The surface covered by this minibinder on 8-oxo-dGTP diphosphatase from Anaerobiospirillum consists of the edge of a β-sheet, the helix beside it and the loop that ends the chain. The binder, 87 residues long, meets it mainly with an N-terminal loop and its first two helices.

Target sequence: MSTSSTTAPNSTLTPATNPSKKVVRVAAGLIIKEDSFLIAQRSGKRHLAGYWELPGGKIEAHETPAQTCQREISEELHCQVAVDSYFLTCTYEYEDFTLSMDVYLCHLLPGEHLECAEHSALKFITVDEIDSFNFAPADIQFLPNIKALMQSLKRKNFSF

Starting binder: MLKIAYEELDDEGLFNIIVILYALRYGLPIALYEEFAETFNKYVRDRLRSGETRREFIKLLQTDDKLDEYVDRFFEDNGFDPPPPKQ

Predicted complex (target, then binder):
């Protein structure tokens, strides 16, 4: 005897139980130069080695996210930026933690030069080049926002 | 040619672009931006409830002279002093 029944799974089944995951708060800089923005390749010593990201790091208890952005850029790139504007905040669920990233629009101060002190590589790219790089999963989420912003800046003839 | 994919962004993403373009045009300091952004977000959300639409925001981004008018009205409606013109 066989009974055949097709029942759609209940999409509201009990959600997977998540153990308490820590939240890691980071700030990152979208450093714009002309029609390009800076991306950095994660070093082989880090989680997601070889993937590309915006430069930044963990927010310290005594800092605003904008201050973190300036400090981390100074530490990682040995240069100074002006932080021009808040851009966006995104979150991403990794296996062991939740990332919360605040992104700020920045530009290099006059006379500043980048040094690749902590990353495997640094590169200024245009929005047309985005698809040539493998971005960290958190950063993938806001690539459309970067495309729209950069193209809007160009249309409005903004330059830094 | 128009390559900008505004339709891929949510209303918050579109709004953030408007705020950034205004801040850059008028040189607003980051501290004023943080105060300004929260109030501006409320201002936009209140207007969306009054029937303003996503298409209107997209037009704003695509029209050269409308951004200044929209933000000047926001400053006036909320009692902020207008920022000085860009030099």
């Amino acid at each position: 005897m066989s009974t055949s029944s097709t029942t759609a799974p209940n999409s509201t089944l009990t959600p997977a139980t998540n153990p308490s995951k820590k939240v890691v708060r980071v700030a990152a800089g979208l450093i714009i130069k002309e029609d390009s923005f800076l991306i950095a390749q994660r070093s082989g010593k880090r989680h997601l080695a070889g993937y590309w990201e915006l430069p930044g790091g963990k927010i310290e208890a005594h800092e605003t996210p904008a201050q973190t952005c300036q400090r981390e850029i100074s530490e990682e790139l040995h240069c100074q930026v002006a932080v021009d504007s808040y851009f966006l905040t995104c979150t991403y669920e990794y296996e062991d933690f939740t990332l919360s990233m605040d992104v700020y629009l920045c530009h290099l101060l006059p006379g500043e030069h980048l040094e690749c002190a902590e990353h495997s590589a640094l590169k200024f790219i245009t929005v047309d080049e985005i698809d040539s790089f493998n971005f960290a999963p958190a950063d993938i989420q806001f690539l459309p926002n970067i495309k729209a912003l950069m193209q809007s800046l160009k249309r409005k003839n903004f330059s830094f | 040619m128009l390559k900008i994919a505004y339709e891929e962004l949510d209303d918050e993403g579109l709004f953030n672009i408007i705020v950034i373009l205004y801040a850059l045009r008028y040189g607003l300091p980051i501290a004023l931006y943080e105060e300004f952004a929260e109030t501006f977000n409320k201002y936009v959300r209140d207007r969306l409830r009054s029937g303003e639409t996503r298409r209107e925001f997209i037009k704003l981004l695509q029209t050269d002279d409308k951004l200044d008018e929209y933000v000047d009205r926001f400053f006036e409606d909320n009692g902020f002093d207008p920022p000085p013109p860009k030099q």

At the outset, the binder's I4, Y6 and L9 lie along the target helix that runs from P144 to R155. Its first helix places I17, I20, L21 and L24 against largely nonpolar target residues, while I30 and Y33 of its second helix rest on the target strand around S85. Structures and outcomes alike are computed rather than measured, with the effect of each substitution inferred from how favorably a model rates the predicted interface. Each mutant is built on, and compared with, the best design up to that point, here called the incumbent.

The first mutant is L2I/N16M. Binder L2 only grazes target R155, whereas N16, in the first helix, hydrogen-bonds to the backbone of target F87. Predicted affinity falls sharply, and the starting design remains the incumbent. The model cannot place this mutant with confidence, so no new contacts can be described. Methionine cannot replace the amide's hydrogen bond, which may contribute, although the two substitutions are not tested apart.

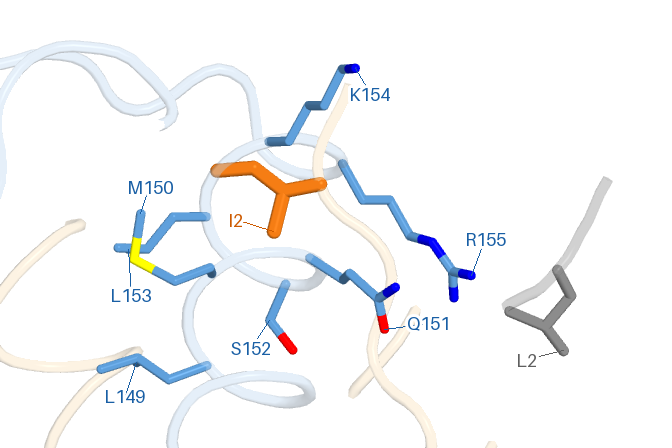
L2I near target Q151 and R155, with the mutant laid onto the earlier pose; in the close-ups the old side chain is gray, the new one orange and the target's residues blue. In every panel, a dashed line is a polar contact in that particular model; a bond that most other predictions lack is treated as absent in the text.

I20L/L21Y alters neighboring residues of the first helix. I20 packs against target F87, L105 and L149, and L21 against target S152. The result is a steep fall in predicted affinity, again without a reliable pose. Leucine branches differently from isoleucine and tyrosine is much larger than leucine, so one plausible reading is that this closely fitted face cannot accommodate the new shapes.

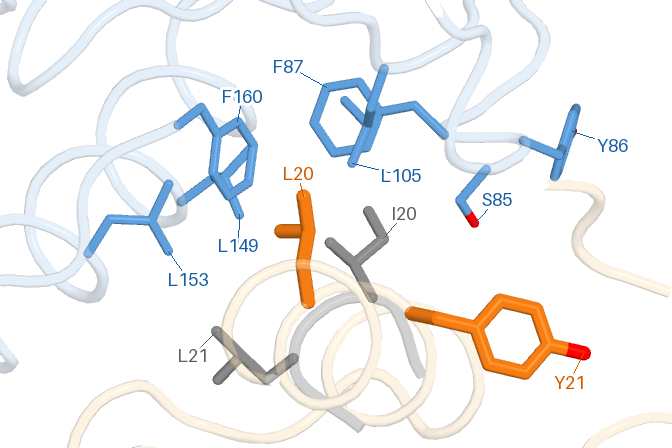
I20L/L21Y with target F87, L105, L149 and L153.

In L21M/L61Y, the leucine against target S152 is replaced together with L61, a third-helix residue that brushes target R155 and K156. Here too predicted affinity falls a long way, and no dependable complex emerges. Both replacements of L21 thus accompany large losses, which suggests that leucine suits the position, but each comes with another substitution that could be responsible.

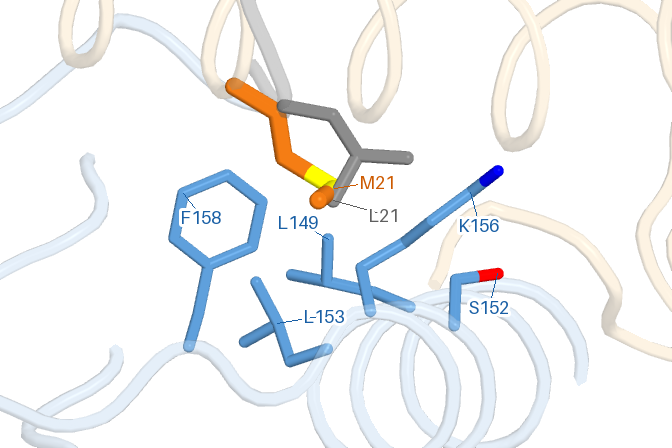
L21M near target S152, L153 and K156, with the mutant laid onto the earlier pose.

I20A/R25D returns to the isoleucine that contacts target F87, L105 and L149, and also changes R25, a first-helix residue with no persistent partner. Predicted affinity rises, and this mutant becomes the incumbent. A20 makes only light contact with target S85, Y86 and L105, while D25 forms a salt bridge with target K156. In the binder's N-terminal loop, A5 comes to rest on target A148, and I4 leaves target Q151 and R155. An acid presumably suits the neighborhood of a lysine better than arginine does, and the small alanine may let the helix settle more comfortably; either or both could account for the gain.

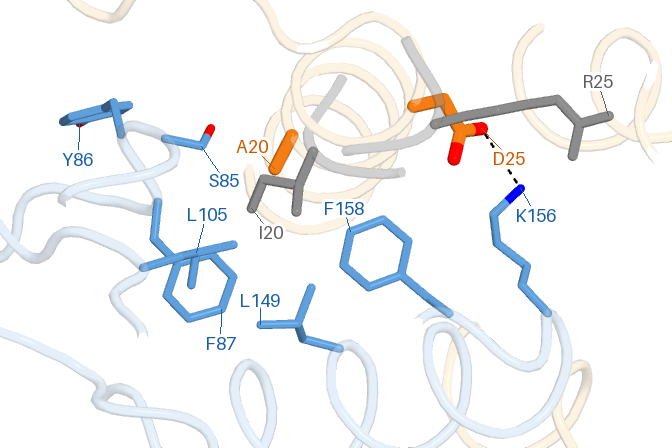
I20A/R25D with target F87, L105, L149 and K156.

Q62L/F75M changes residues in the third and fourth helices, neither of which has a steady contact with the target. With a further rise in predicted affinity, both substitutions are carried forward. L62 hydrogen-bonds to target R155 through its backbone, M75 stays out of contact, and binder L2 now packs against that same arginine. Since the new bond does not use the leucine side chain, the benefit may be indirect, perhaps a shift in how the binder's helices sit.

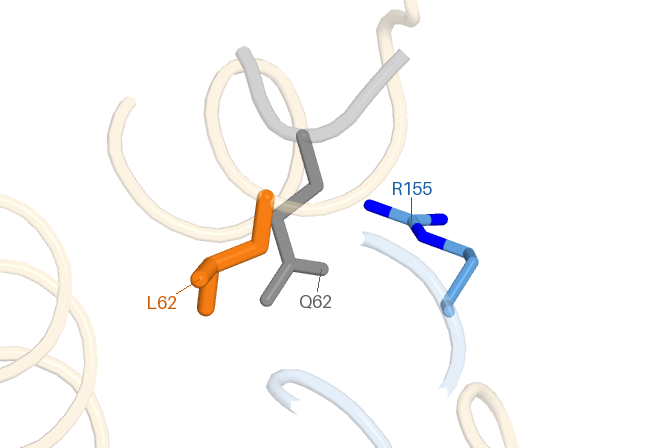
Q62L beside target R155, with the old binder laid onto the new pose.

L2N/Y33Q replaces the loop leucine, now lying against target Q151 and R155, and the second-helix tyrosine, which packs on target Y86. Predicted affinity rises, making this the new incumbent. N2 has no lasting contact, but Q33 hydrogen-bonds to the backbone of target D84 and Y86, and both bonds to and packs against target S85. Elsewhere, binder D65 gains a salt bridge with target R155. The edge of a sheet exposes backbone groups that a glutamine amide, as both donor and acceptor, is well placed to satisfy. This is an attractive explanation, though a contribution from L2N cannot be excluded.

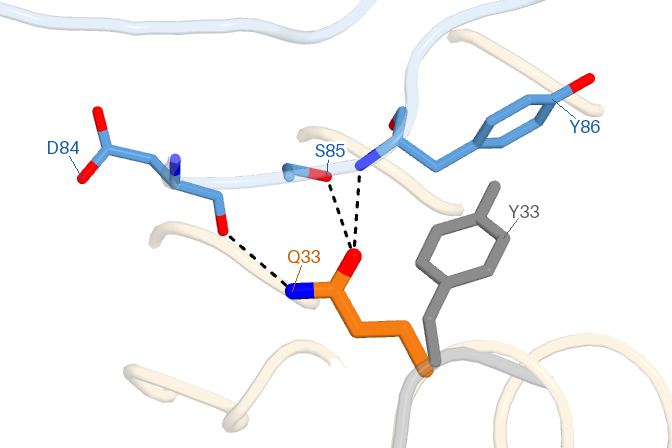
Y33Q against target D84, S85 and Y86.

E8A/Q33L exchanges that glutamine, with its bonds to the target strand, and a loop glutamate that just reaches target P144. This time predicted affinity falls, and the incumbent stands. A8 remains marginal, while L33 packs on target S85 and Y86 without hydrogen bonding. Binder L62 also loses its bond to target R155, although L21 and D25 gain contact with target K156 and I30 with target V83. The likeliest inference is that nonpolar packing at position 33 is a poor substitute for bonding to the strand.

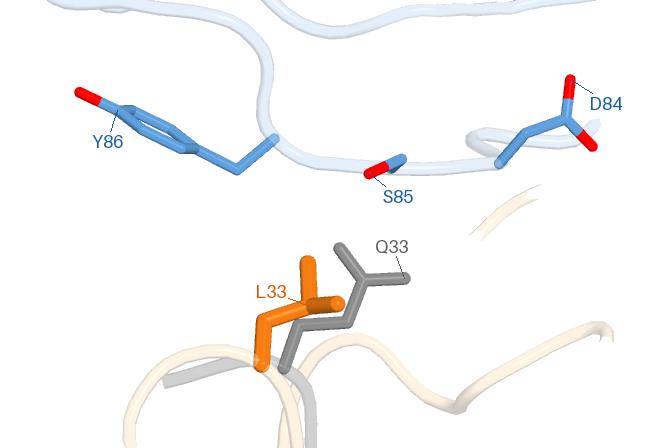
Q33L against target D84, S85 and Y86.

The next mutant, G13S/D65Q, involves a first-helix glycine in slight contact with target N145 and the fourth-helix aspartate paired with target R155. Its predicted affinity falls below the incumbent's. S13 hydrogen-bonds to target N145 and Q65 to the backbone of target R155, but the salt bridge is gone. So are the contacts of binder L9 with target A148, I17 with target F87, and L62 with target R155. Neutral bonds may fail to make up for the charge pair, or a side chain at position 13 may nudge the helix out of place.

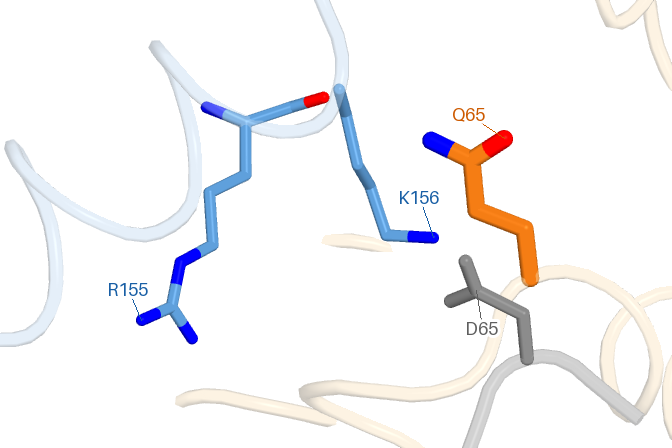
D65Q with target R155 and K156.

A20H is a single substitution at the alanine that lightly touches target S85, Y86, F87 and L105. Predicted affinity falls drastically, and the model finds no convincing pose. The loss belongs to histidine alone, whose bulky, polar ring probably fits badly between the helix and the target sheet. Isoleucine was accommodated here in the starting design, so shape and polarity are likely to matter along with size.

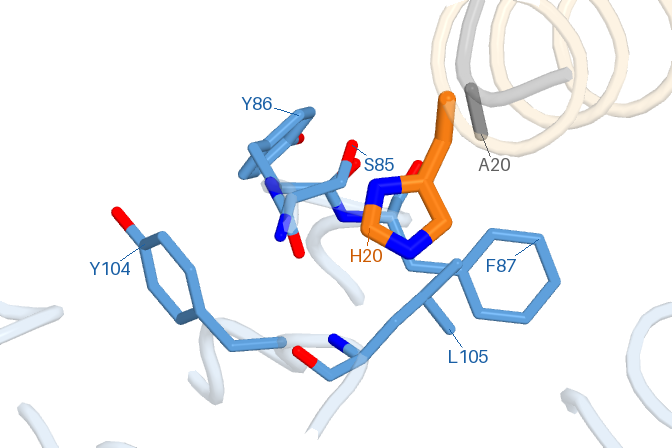
A20H near target S85, Y86, F87 and L105, with the mutant laid onto the earlier pose.

In L9M/G13R, the loop leucine that packs on target P144, N145 and A148 changes along with the glycine beside target N145. A large fall in predicted affinity follows. M9 keeps target N145 and A148 but loses P144, while R13 packs on target L88 and N145 and hydrogen-bonds to the latter. Binder I17 again parts from target F87. Both replacements of G13 therefore add a hydrogen bond yet appear in poorer mutants, consistent with a need for close approach here, although neither is tested alone.

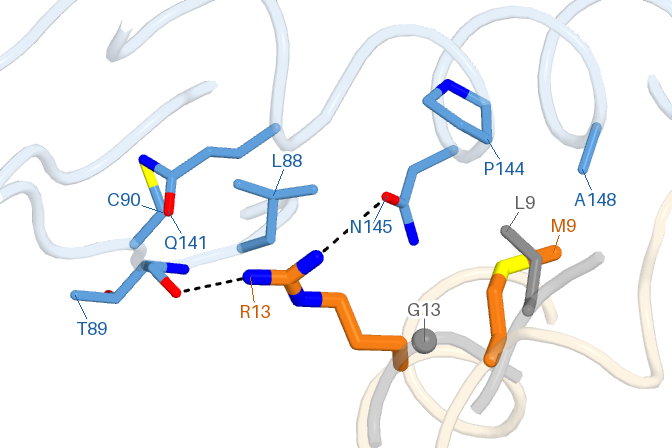
L9M/G13R with target L88, P144, N145 and A148.

L28I concerns a binder loop residue in glancing contact with target D84. Predicted affinity rises, and the substitution joins the incumbent. I28 touches that aspartate just as lightly, but nearby binder I30 regains its packing on target V83. The β-branched side chain may adjust the loop leading into the second helix; its own contacts do not explain the gain.

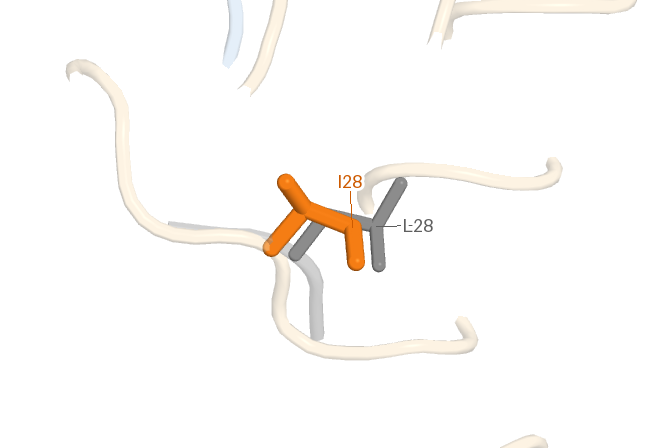
L28I, with no target residue close enough to be drawn.

M1Q/I4E changes the N-terminal methionine, which has no stable contact, and the isoleucine lying on target A148 and Q151. Predicted affinity is essentially unchanged, so the incumbent is retained. Neither new residue engages the target, and binder A5 loses a backbone hydrogen bond to target Q151. The tip of this loop seems to contribute little.

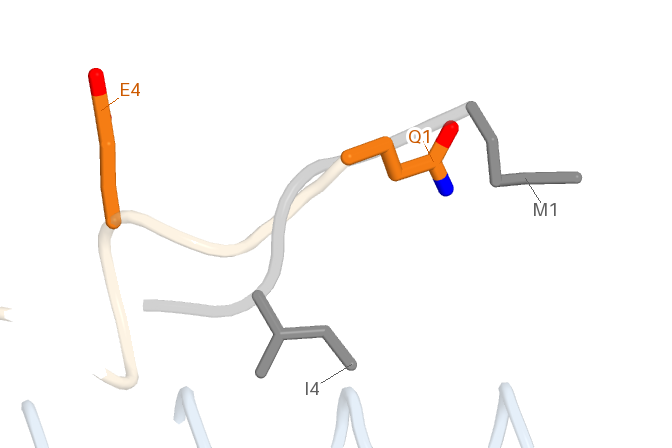
M1Q/I4E, with the old binder laid onto the new pose and no target residue close enough to be drawn.

I17L/E34D pairs a change at the isoleucine contacting target F87, A148 and L149 with one at a second-helix glutamate that has no regular partner. Predicted affinity holds about level, and neither is adopted. L17 keeps target A148 and L149 but not F87, D34 stays free, and binder Y6 loses its packing on target A148. Either aliphatic residue apparently serves at position 17, so separation from target F87 is unlikely by itself to explain the earlier losses.

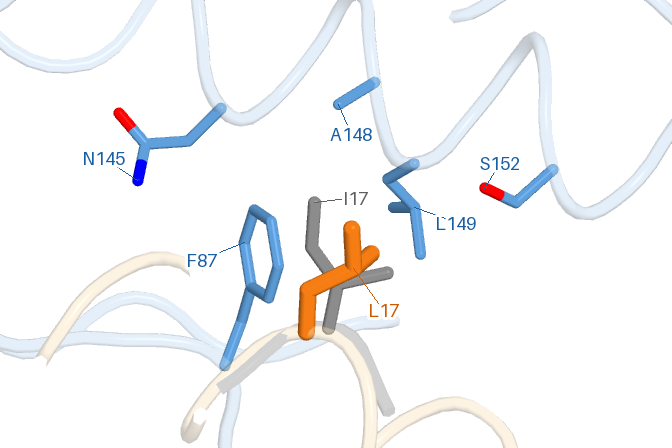
I17L among target F87, A148 and L149.

In E38S/T63N, the second-helix glutamate makes no steady contact and the third-helix threonine only skims target R155. Predicted affinity falls, leaving the incumbent in place. The new residues are no more engaged than the old, but binder L24 loses target S85, I30 loses target V83, and D65 loses its salt bridge with target R155, while D25 regains its own with target K156. An indirect effect on the binder's helices is possible, as local contacts offer no explanation.

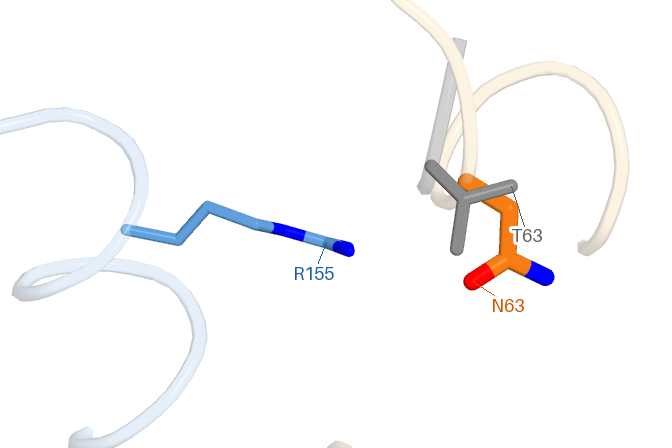
T63N near target R155.

A37L enlarges a second-helix residue that has no sustained contact with the target. The change leaves predicted affinity much as it was and is not kept. L37 likewise finds no steady partner, so its added nonpolar surface presumably goes unused.

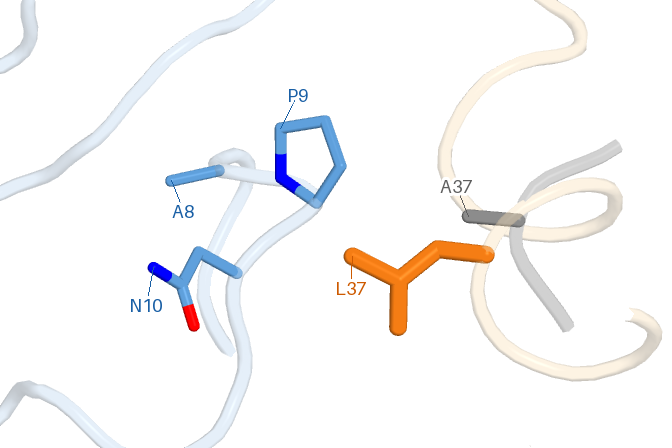
A37L with target A8, P9 and N10.

The best design overall is the incumbent established by L28I, which differs from the start by L2N/I20A/R25D/L28I/Q33 in place of Y33/Q62L/F75M. Its interface is modelled with confidence, and its predicted affinity is far above that of the starting binder.

Final binder: MNKIAYEELDDEGLFNIIVALYALDYGIPIALQEEFAETFNKYVRDRLRSGETRREFIKLLLTDDKLDEYVDRFMEDNGFDPPPPKQ

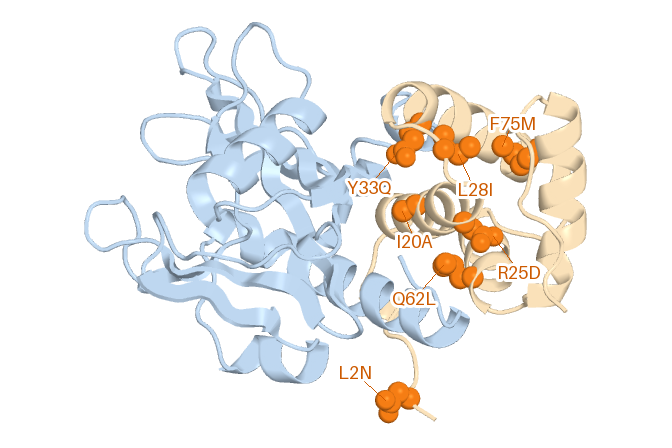
The final complex, with the target pale blue, the binder pale orange and the side chains that differ from the start shown as orange spheres.

Taken together, the predictions favor a nonpolar core with polar and charged contacts at its margins. In the binder, Y6 and L9 cover the target helix from P144 to S152, and isoleucine or leucine at position 17 meets target A148 and L149. Binder L21 lies on target S152 and L153, L24 reaches target L105, F158 and F160, and I30 rests on target V83, S85 and Y104. The sheet edge at target D84 to Y86 appears to prefer a hydrogen-bonding amide such as binder Q33, and target R155 and K156 an acidic partner such as binder D65, with D25 pairing less consistently. The favored design also has alanine at position 20, glycine at 13 and isoleucine at 28, whereas positions 1, 4, 34 and 37 tolerate the changes tried. The clearest thing to avoid is histidine at binder position 20. On evidence from paired substitutions, the predictions also disfavor adding a side chain at 13, replacing L9, N16 or L21, putting leucine at 33, and removing the charge at 65.